# Tuning an antibody Fv against phage protein ninH

The starting design is an antibody Fv modelled against protein ninH from a Salmonella phage. Every structure and effect reported here comes from a computed prediction of the interface, not from measurement.

Target sequence: MTHTVKTIPDMLIETYGNQTEVARRLSCHRNTVRRYLYDKEARYHAIVNGVLMIHQGGRGIYDRNQH

Starting design: VH: EVQLVQSGAEVKKPGASVKVSCKASGYTLTDYDMHWVRQAPGQGLEWIGGIIIFLDIAKYRQKFQGRVTMTADTSTSTVYMELSSLRSEDTAVYYCARDGVDPETGLTPYPFDVWGQGTLVTVSS VL: DVQVTQSPSSLSASVGDRVTITCRSSQSIDGGYDGDSLSWYLHKPGKAPQLLIYEASNRASGVPDRFSGSGSGTDFTLTISSLQPEDFATYYCMQYDDDGSTFGQGTKVEIK

Co-folded model of the target and the binder:
């Protein structure tokens, strides 16, 4: 039994650059896919067993910057 | 300083091809998408297509599919757009523009944050 | 394919006026936590376009605070709170929610 860890760049390779299809597979907005397009080292996101996980900074930073 | 510098103006006859270059400086080319946008005389801005350079995958607006090709040469930090089977309605100023990156995070929140100066392509008989 | 339609196509205004330009997308472009995938550009003859607003409401670096973006989903607005002489230009909205990008038709802001 293994666990798969991928990045959005990995899924873009698999879908031949189709950001909308990546968003569909991850059940997220395409703008989220675009935002992490270059996070090749998984510094701010990861995909674990097909589930998109965004590091605390994404949500928390956004909420704090809405003053 | 981030800059996009395009090749000079071109005059072409119908049926010819044109290849416009866009040389990037001040950043690593493969960390950004590059797009091409044109404006014909008296018209608005029109997106032609874009290239995800690190994947070497281009997407084009359907009306250009089959006669536009976008490529990148990472060794010279230059992106190219080639438009073939030129018609008079292809007379326009052609711009390259990159998707922007937040330098602190490496994430890409900014669409078309830096543009080239534009290249006039005139197609006349 | 997502389309965007600007209104008005042109307007005449004086320095100091409040100017409002609208952009309507053919379908919702809700970007979730990252904001809606709509940007605004300023374009003057002989110059490259300039990014003003991204994700519907965020000002780009160096853009004066008289420029603001608002709206969500399908209806978006660019507001110039007090028009300056350098603001006479053509303004474009752009959606970037699908795998391409689509510009509105443009709004020319002219001196009255």
């Amino acid at each position: 039994m293994t666990h798969t860890v991928k990045t959005i760049p990995d899924m873009l390779i698999e879908t031949y650059g189709n950001q909308t299809e990546v968003a569909r597979r991850l059940s997220c907005h395409r703008n989220t896919v675009r935002r992490y397009l270059y996070d090749k080292e998984a510094r701010y996101h990861a995909i674990v067993n097909g589930v998109l996980m965004i590091h605390q900074g994404g949500r928390g930073i956004y909420d704090r910057n809405q003053h | 300083e981030v800059q996009l510098v395009q090749s000079g103006a071109e005059v072409k006859k119908p049926g010819a091809s044109v290849k416009v270059s866009c040389k990037a400086s001040g950043y690593t080319l493969t960390d950004y998408d590059m797009h091409w946008v044109r404006q014909a005389p008296g018209q608005g801005l029109e997106w032609i297509g874009g290239i995800i350079i690190f994947l070497d995958i281009a997407k084009y607006r359907q009306k250009f599919q089959g006669r536009v090709t976008m490529t990148a040469d990472t060794s010279t930090s230059t992106v190219y757009m080639e438009l073939s089977s030129l018609r008079s309605e292809d007379t326009a100023v052609y711009y390259c523009a990159r998707d922007g990156v937040d330098p602190e995070t490496g994430l890409t929140p900014y669409p078309f944050d830096v543009w080239g100066q534009g290249t006039l392509v005139t197609v006349s008989s | 394919d997502v389309q965007v339609t600007q209104s008005p196509s042109s307007l005449s205004a004086s320095v100091g006026d409040r100017v409002t330009i609208t952009c309507r997308s053919s379908q919702s472009i809700d970007g979730g936590y990252d904001g809606d995938s709509l940007s605004w550009y300023l374009h003057k003859p002989g110059k490259a376009p300039q990014l003003l607003i991204y994700e519907a409401s965020n000002r780009a670096s160096g853009v004066p605070d008289r420029f603001s973006g608002s709206g969500s989903g399908t209806d978006f607005t660019l507001t110039i709170s007090s028009l300056q002489p350098e603001d006479f230009a053509t303004y474009y909205c752009m959606q970037y929610d699908d795998d391409g990008s689509t510009f509105g038709q443009g709004t020319k802001v002219e001196i009255k």

Numbering runs sequentially along each chain. H: and L: mark the binder's heavy and light chains, and unprefixed residues belong to the target.

CDR-H1 hydrogen-bonds to Tyr38, while CDR-H2 covers a hydrophobic patch including Pro9, Leu12 and Ile13. H:Asp99 forms a salt bridge with Arg34, and L:Asp34 and L:Glu55 pair with Arg35. The CDR-L3 backbone holds Arg30. Each variant is built on the best design so far, the incumbent, and compared with it.

## The heavy-chain loops and neighbouring CDR-L3

When introduced into CDR-H3, H:T108D impairs predicted binding. Threonine hydrogen-bonds to the backbone of Arg34 and Arg35. Aspartate instead forms salt bridges with Arg35 and Arg59, but lies near the similarly charged Asp63. The new pairs apparently cannot offset that repulsion and the lost backbone bonds.

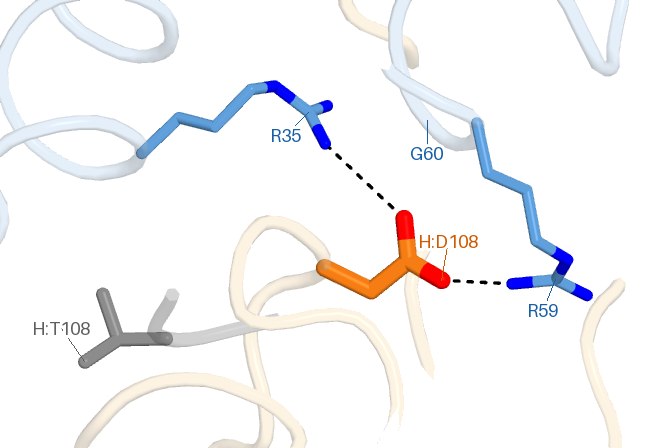
H:T108D beside Arg35, Arg59 and Gly60, with the old binder overlaid on the new pose, the old side chain gray, the new one orange and target residues blue. These views use one predicted model apiece and draw its polar contacts as dashes; the discussion ignores those that don't recur across predictions.

The variant combining H:L55M and H:T105S is predicted to bind less strongly than the incumbent. H:Leu55 in CDR-H2 rests against Leu12 and Ile13, while H:Thr105 in CDR-H3 grazes Tyr44. Flexible methionine may suit the patch less well, but the variant has no reliable pose, and neither change is tested alone.

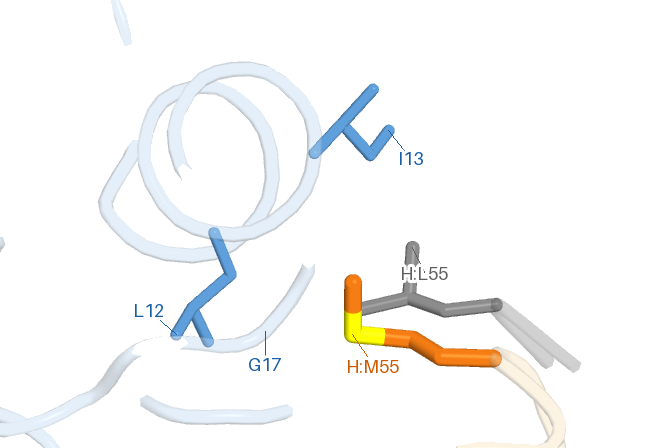
H:L55M with Leu12, Ile13 and Gly17.

Together, H:Y110L in CDR-H3 and L:G100P in CDR-L3 make little difference to modelled binding. Neither position holds the target steadily, before or after. The pose shifts, and gains such as a salt bridge from H:Glu104 to Arg43 may balance lost packing on Pro9, Arg35 and Tyr38. The pair is dropped.

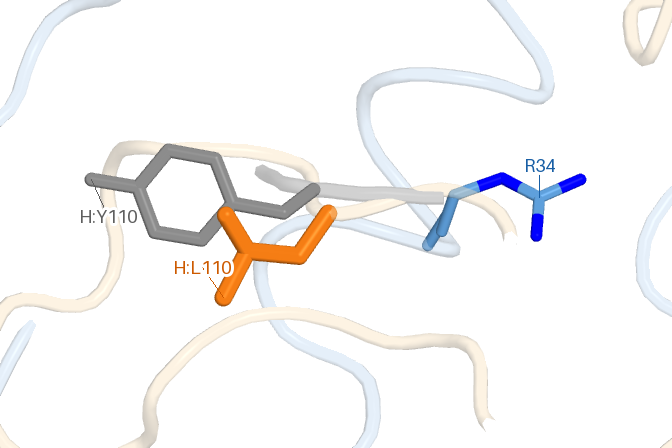
H:Y110L with Arg34.

## The light-chain loops near His29 and Thr20

Placed in CDR-L1, L:G31D weakens predicted binding. The glycine just brushes His29 and Asn31. Aspartate adds bulk and charge, but this variant's placement is too uncertain for contacts to explain the result.

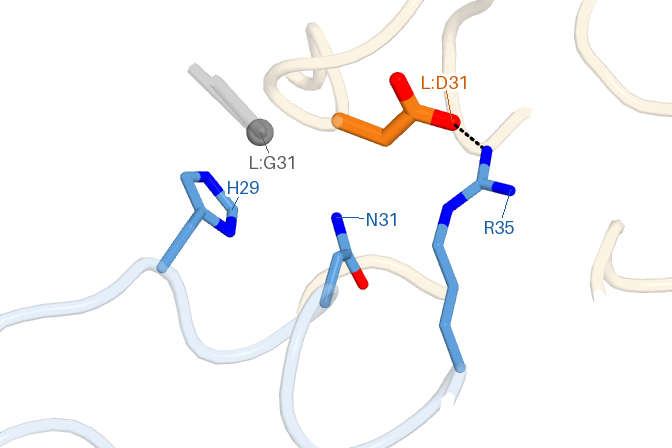
L:G31D with His29, Asn31 and Arg35.

The L:D99H variant is expected to bind less strongly than the incumbent, still the starting design. This CDR-L3 aspartate hydrogen-bonds to Thr20. A bulkier, mostly neutral histidine might lose that bond, though no dependable pose is available to confirm it.

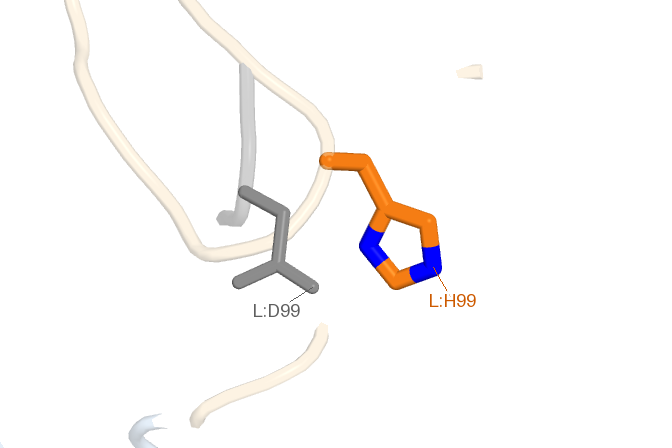
L:D99H with the old binder overlaid on the new pose and no target residue near enough to draw.

## Around Tyr38 and the arginine-rich helix

H:Y32H makes the Fv bind better in the prediction and is carried forward. The CDR-H1 tyrosine uses its backbone to hydrogen-bond to Tyr38, whereas the smaller histidine only skims that residue. These contacts do not explain the gain.

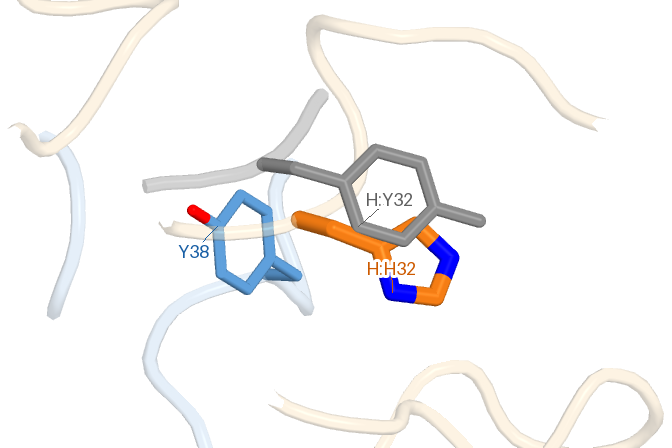
H:Y32H with Tyr38.

Introduced into CDR-L2, L:R59H has essentially no effect on predicted binding and is not kept. Neither side chain engages the target consistently. The pose moves, and Arg34 trades its salt bridge with H:Asp99 for contacts with H:Pro109 and L:Ser37, which may compensate.

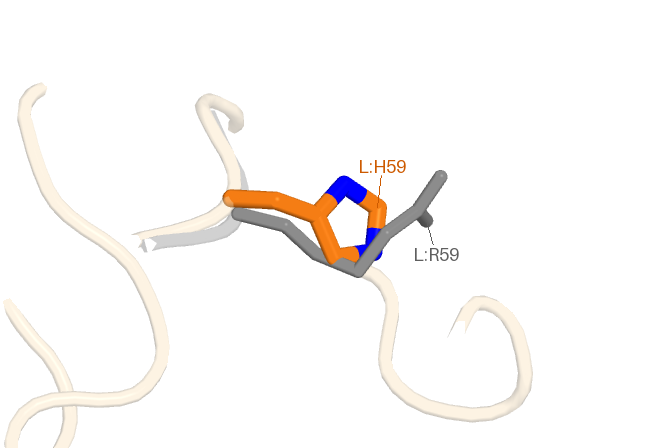
L:R59H with the old binder overlaid on the new pose and no target residue within drawing range.

The variant carrying H:P109Q and L:D97T is predicted to bind more strongly and becomes the incumbent. In CDR-H3, glutamine lightly touches Arg34 and Arg35, where proline reaches only Arg34. In CDR-L3, threonine exchanges a backbone hydrogen bond to Arg30 for glancing contact with His29, Arg30 and Asn31. CDR-H1 gains backbone bonds to Tyr38 and Lys40, although bonds to Arg34 and Arg35 are lost elsewhere. The benefit may be indirect, and neither change can claim it alone.

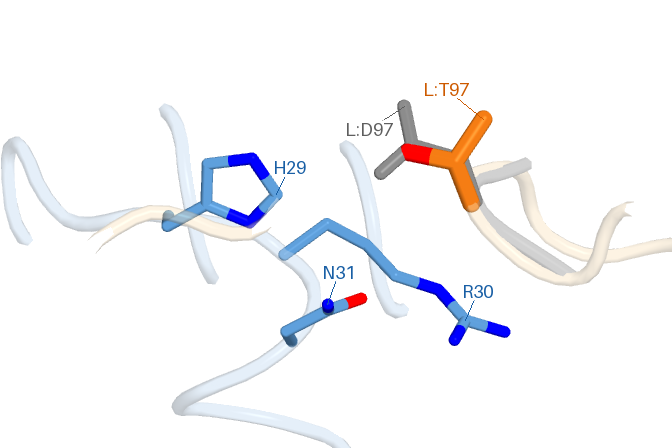
L:D97T with His29, Arg30 and Asn31.

## Around Lys40 and Asn31

When introduced together, H:D31I and H:T108D greatly impair predicted binding. Isoleucine cannot keep the salt bridge from H:Asp31 in CDR-H1 to Lys40, and the second change removes the threonine that fits against Arg34 and Arg35. Both losses could matter, but no trustworthy pose emerges.

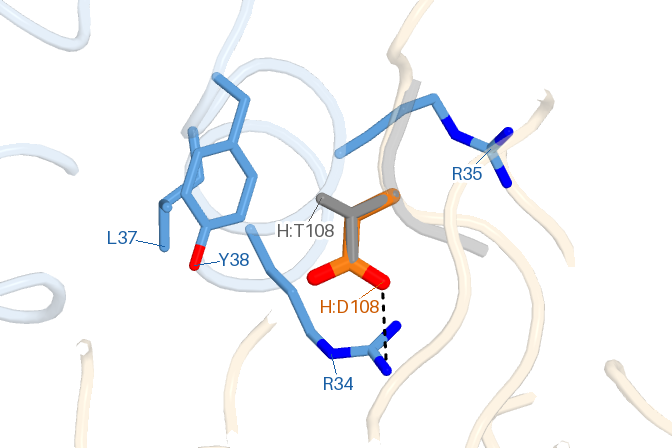
H:T108D with Arg34, Arg35, Leu37 and Tyr38.

With H:D31Y and L:S37Y, modelled binding is far weaker than the incumbent's. H:Tyr31 merely grazes Tyr38 and Lys40, leaving no salt bridge. In CDR-L1, L:Tyr37 lies against Asn31 and Arg34 in place of serine's hydrogen bond to Asn31. CDR-H1 also loses backbone bonds to Tyr38 and Lys40. Aromatic bulk seems a poor substitute for these polar contacts.

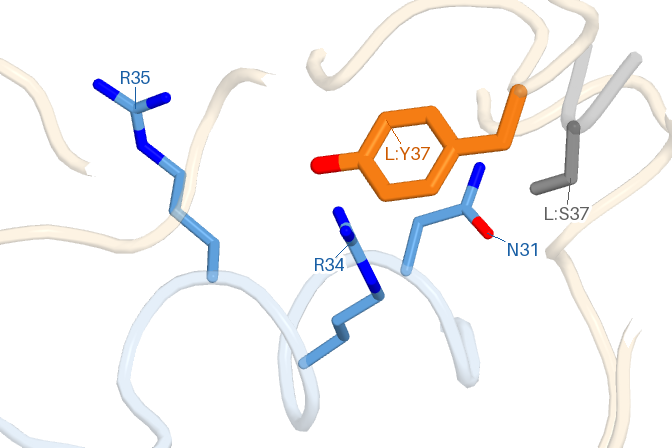
L:S37Y with Asn31, Arg34 and Arg35.

L:G31D, now on the current incumbent, leaves predicted binding about the same and is set aside. Aspartate sits more closely against His29 and Asn31 than glycine does, and its backbone bonds to Asn31. Meanwhile L:Asp99 loses a salt bridge with Arg30, perhaps cancelling the gain. The same change can fare differently in different backgrounds.

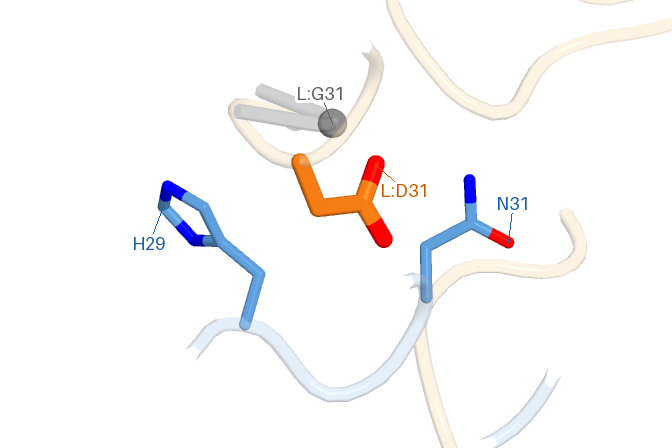
L:G31D with His29 and Asn31.

Introducing H:D31V with H:D99Q sharply reduces predicted binding. Valine gives up the Lys40 salt bridge and scarcely reaches Tyr38, while glutamine in CDR-H3 reduces the Arg34 salt bridge to a hydrogen bond. Every variant replacing H:Asp31 fares much worse, suggesting that its charge matters, although each carries a second change.

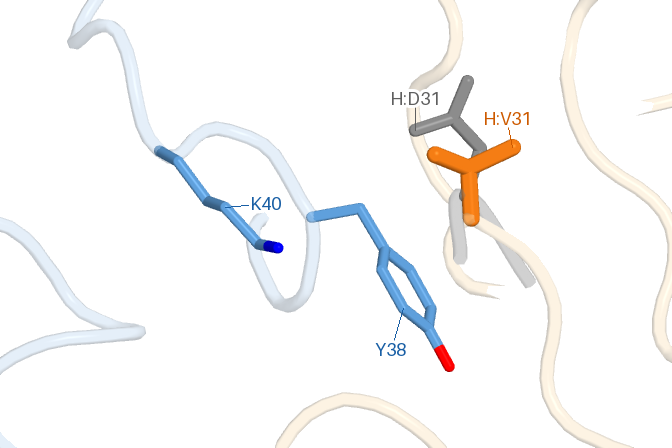
H:D31V with Tyr38 and Lys40.

## CDR-H3 and CDR-L3

H:G106H with L:T97D makes the Fv bind slightly better in the prediction, and both are kept. In CDR-H3, glycine's faint contact with Tyr38 gives way to a histidine with no steady partner. Restoring L:Asp97 restores its backbone bond to Arg30, and L:Asp34 gains contacts with Asn31 and Thr32. Either change could account for the small gain.

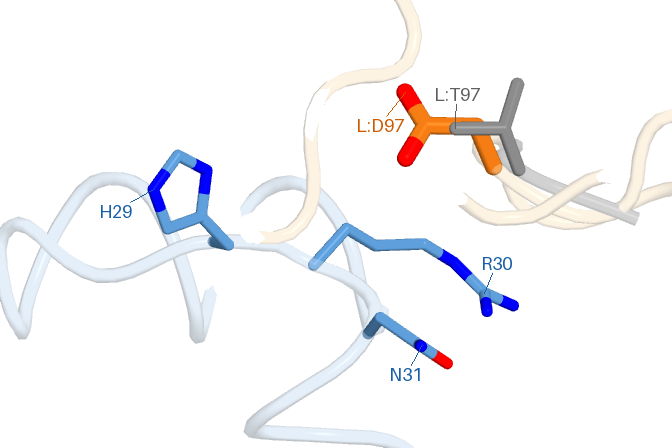
L:T97D with His29, Arg30 and Asn31.

In this binder, H:Q109E has no appreciable effect on predicted binding. Glutamine brushes Arg34, and glutamate brushes both Arg34 and Arg35 without forming a salt bridge. Simply placing an acid near arginines appears insufficient, so glutamine stays.

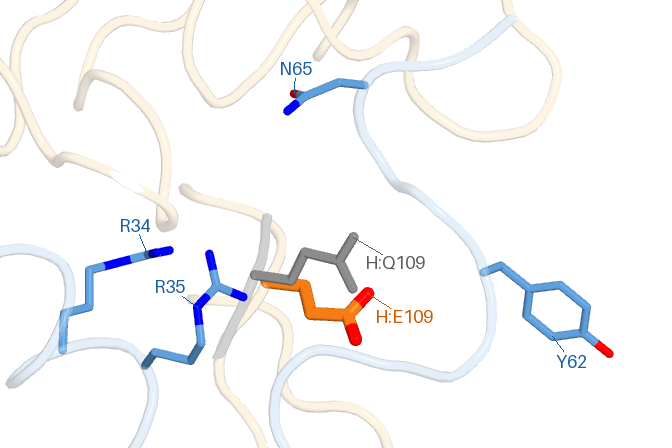
H:Q109E with Arg34, Arg35, Tyr62 and Asn65.

The H:T105F variant is expected to bind about as strongly as the incumbent. Phenylalanine keeps threonine's packing against Tyr44 and extends to Gly57 and Ile61. However, L:Asp99 loses contacts with Gln19 and Arg30, possibly offsetting the larger hydrophobic surface. Threonine is retained.

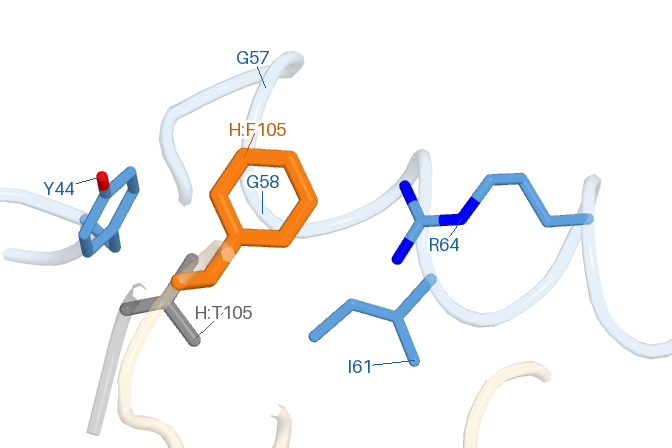
H:T105F with Tyr44, Gly57, Gly58, Ile61 and Arg64.

## CDR-L1 beside Thr32

L:G31D with L:G32D makes predicted binding worse. Both glycines lightly touch His29. L:Asp31 hydrogen-bonds to Thr32 and the His29 backbone, while L:Asp32 finds no stable partner. The pose shifts, costing the heavy chain its Lys40 salt bridge and some packing on Pro9 and Tyr38. Those distant losses may outweigh the local gains.

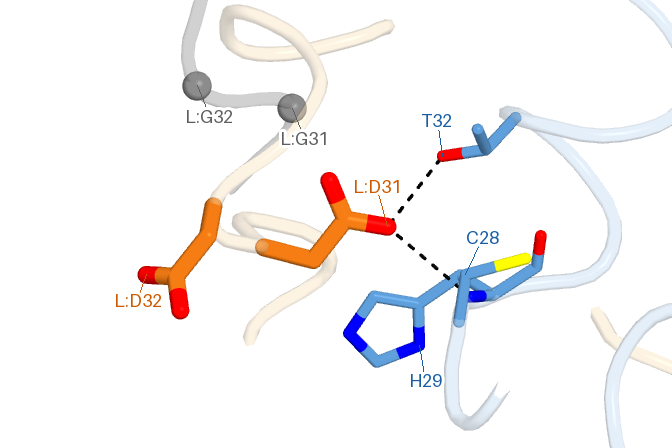
L:G31D and L:G32D with Cys28, His29 and Thr32, the old binder overlaid on the new pose.

When introduced alone, L:D34G impairs predicted binding. The aspartate forms salt bridges with Arg35 and Arg59, hydrogen-bonds to Thr32 and nestles against Asn31. Glycine keeps no steady contact, and L:Glu55 also loses its Arg35 salt bridge. L:Asp34 probably helps organize the surrounding polar network.

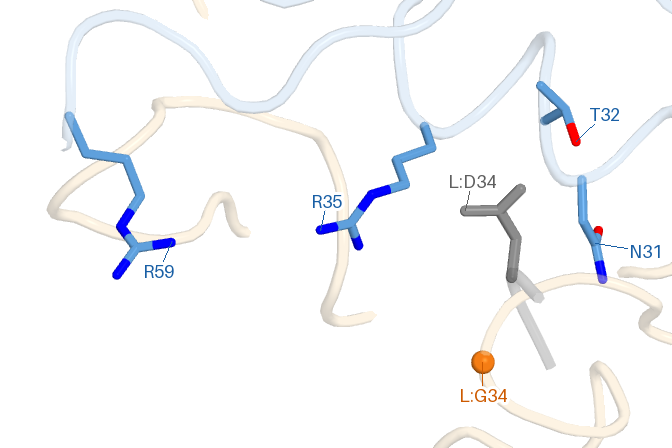
L:D34G with Asn31, Thr32, Arg35 and Arg59.

## The whole interface

The best design carries H:Y32H, H:G106H and H:P109Q, with L:Asp97 back as it began. It is predicted to bind far better than the starting design, with moderate confidence in the modelled interface.

Final design: VH: EVQLVQSGAEVKKPGASVKVSCKASGYTLTDHDMHWVRQAPGQGLEWIGGIIIFLDIAKYRQKFQGRVTMTADTSTSTVYMELSSLRSEDTAVYYCARDGVDPETHLTQYPFDVWGQGTLVTVSS VL: DVQVTQSPSSLSASVGDRVTITCRSSQSIDGGYDGDSLSWYLHKPGKAPQLLIYEASNRASGVPDRFSGSGSGTDFTLTISSLQPEDFATYYCMQYDDDGSTFGQGTKVEIK

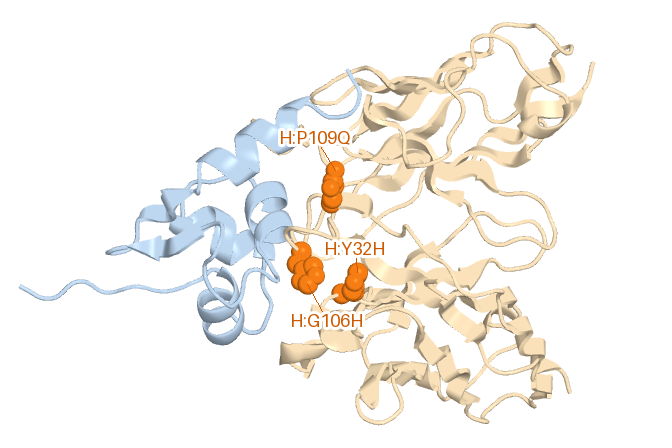
The final complex, with the target pale blue, the binder pale orange and side chains that differ from the start as orange spheres.

The predictions favor acids that pair directly with the target's basic residues: H:Asp31 with Lys40, H:Asp99 with Arg34, L:Asp34 with Arg35 and Arg59, L:Glu55 with Arg35, and L:Asp99 with Arg30. The favored design also keeps hydrophobic H:Phe54, H:Leu55 and H:Ile57 over the patch from Pro9 to Gly17, H:Leu107 against Tyr36 and Tyr44, and H:Asp33 against Tyr38. Small, polar H:Thr108 suits the backbone around Arg34.

H:His32 is preferred to tyrosine for reasons that remain unclear, while H:His106 and H:Gln109 are supported only as parts of paired changes. The predictions argue against trading salt bridges for neutral side chains, replacing H:Thr108 with an acid, or turning both L:Gly31 and L:Gly32 into aspartates. Even on this basic surface, they favor well-placed charge over simply more of it.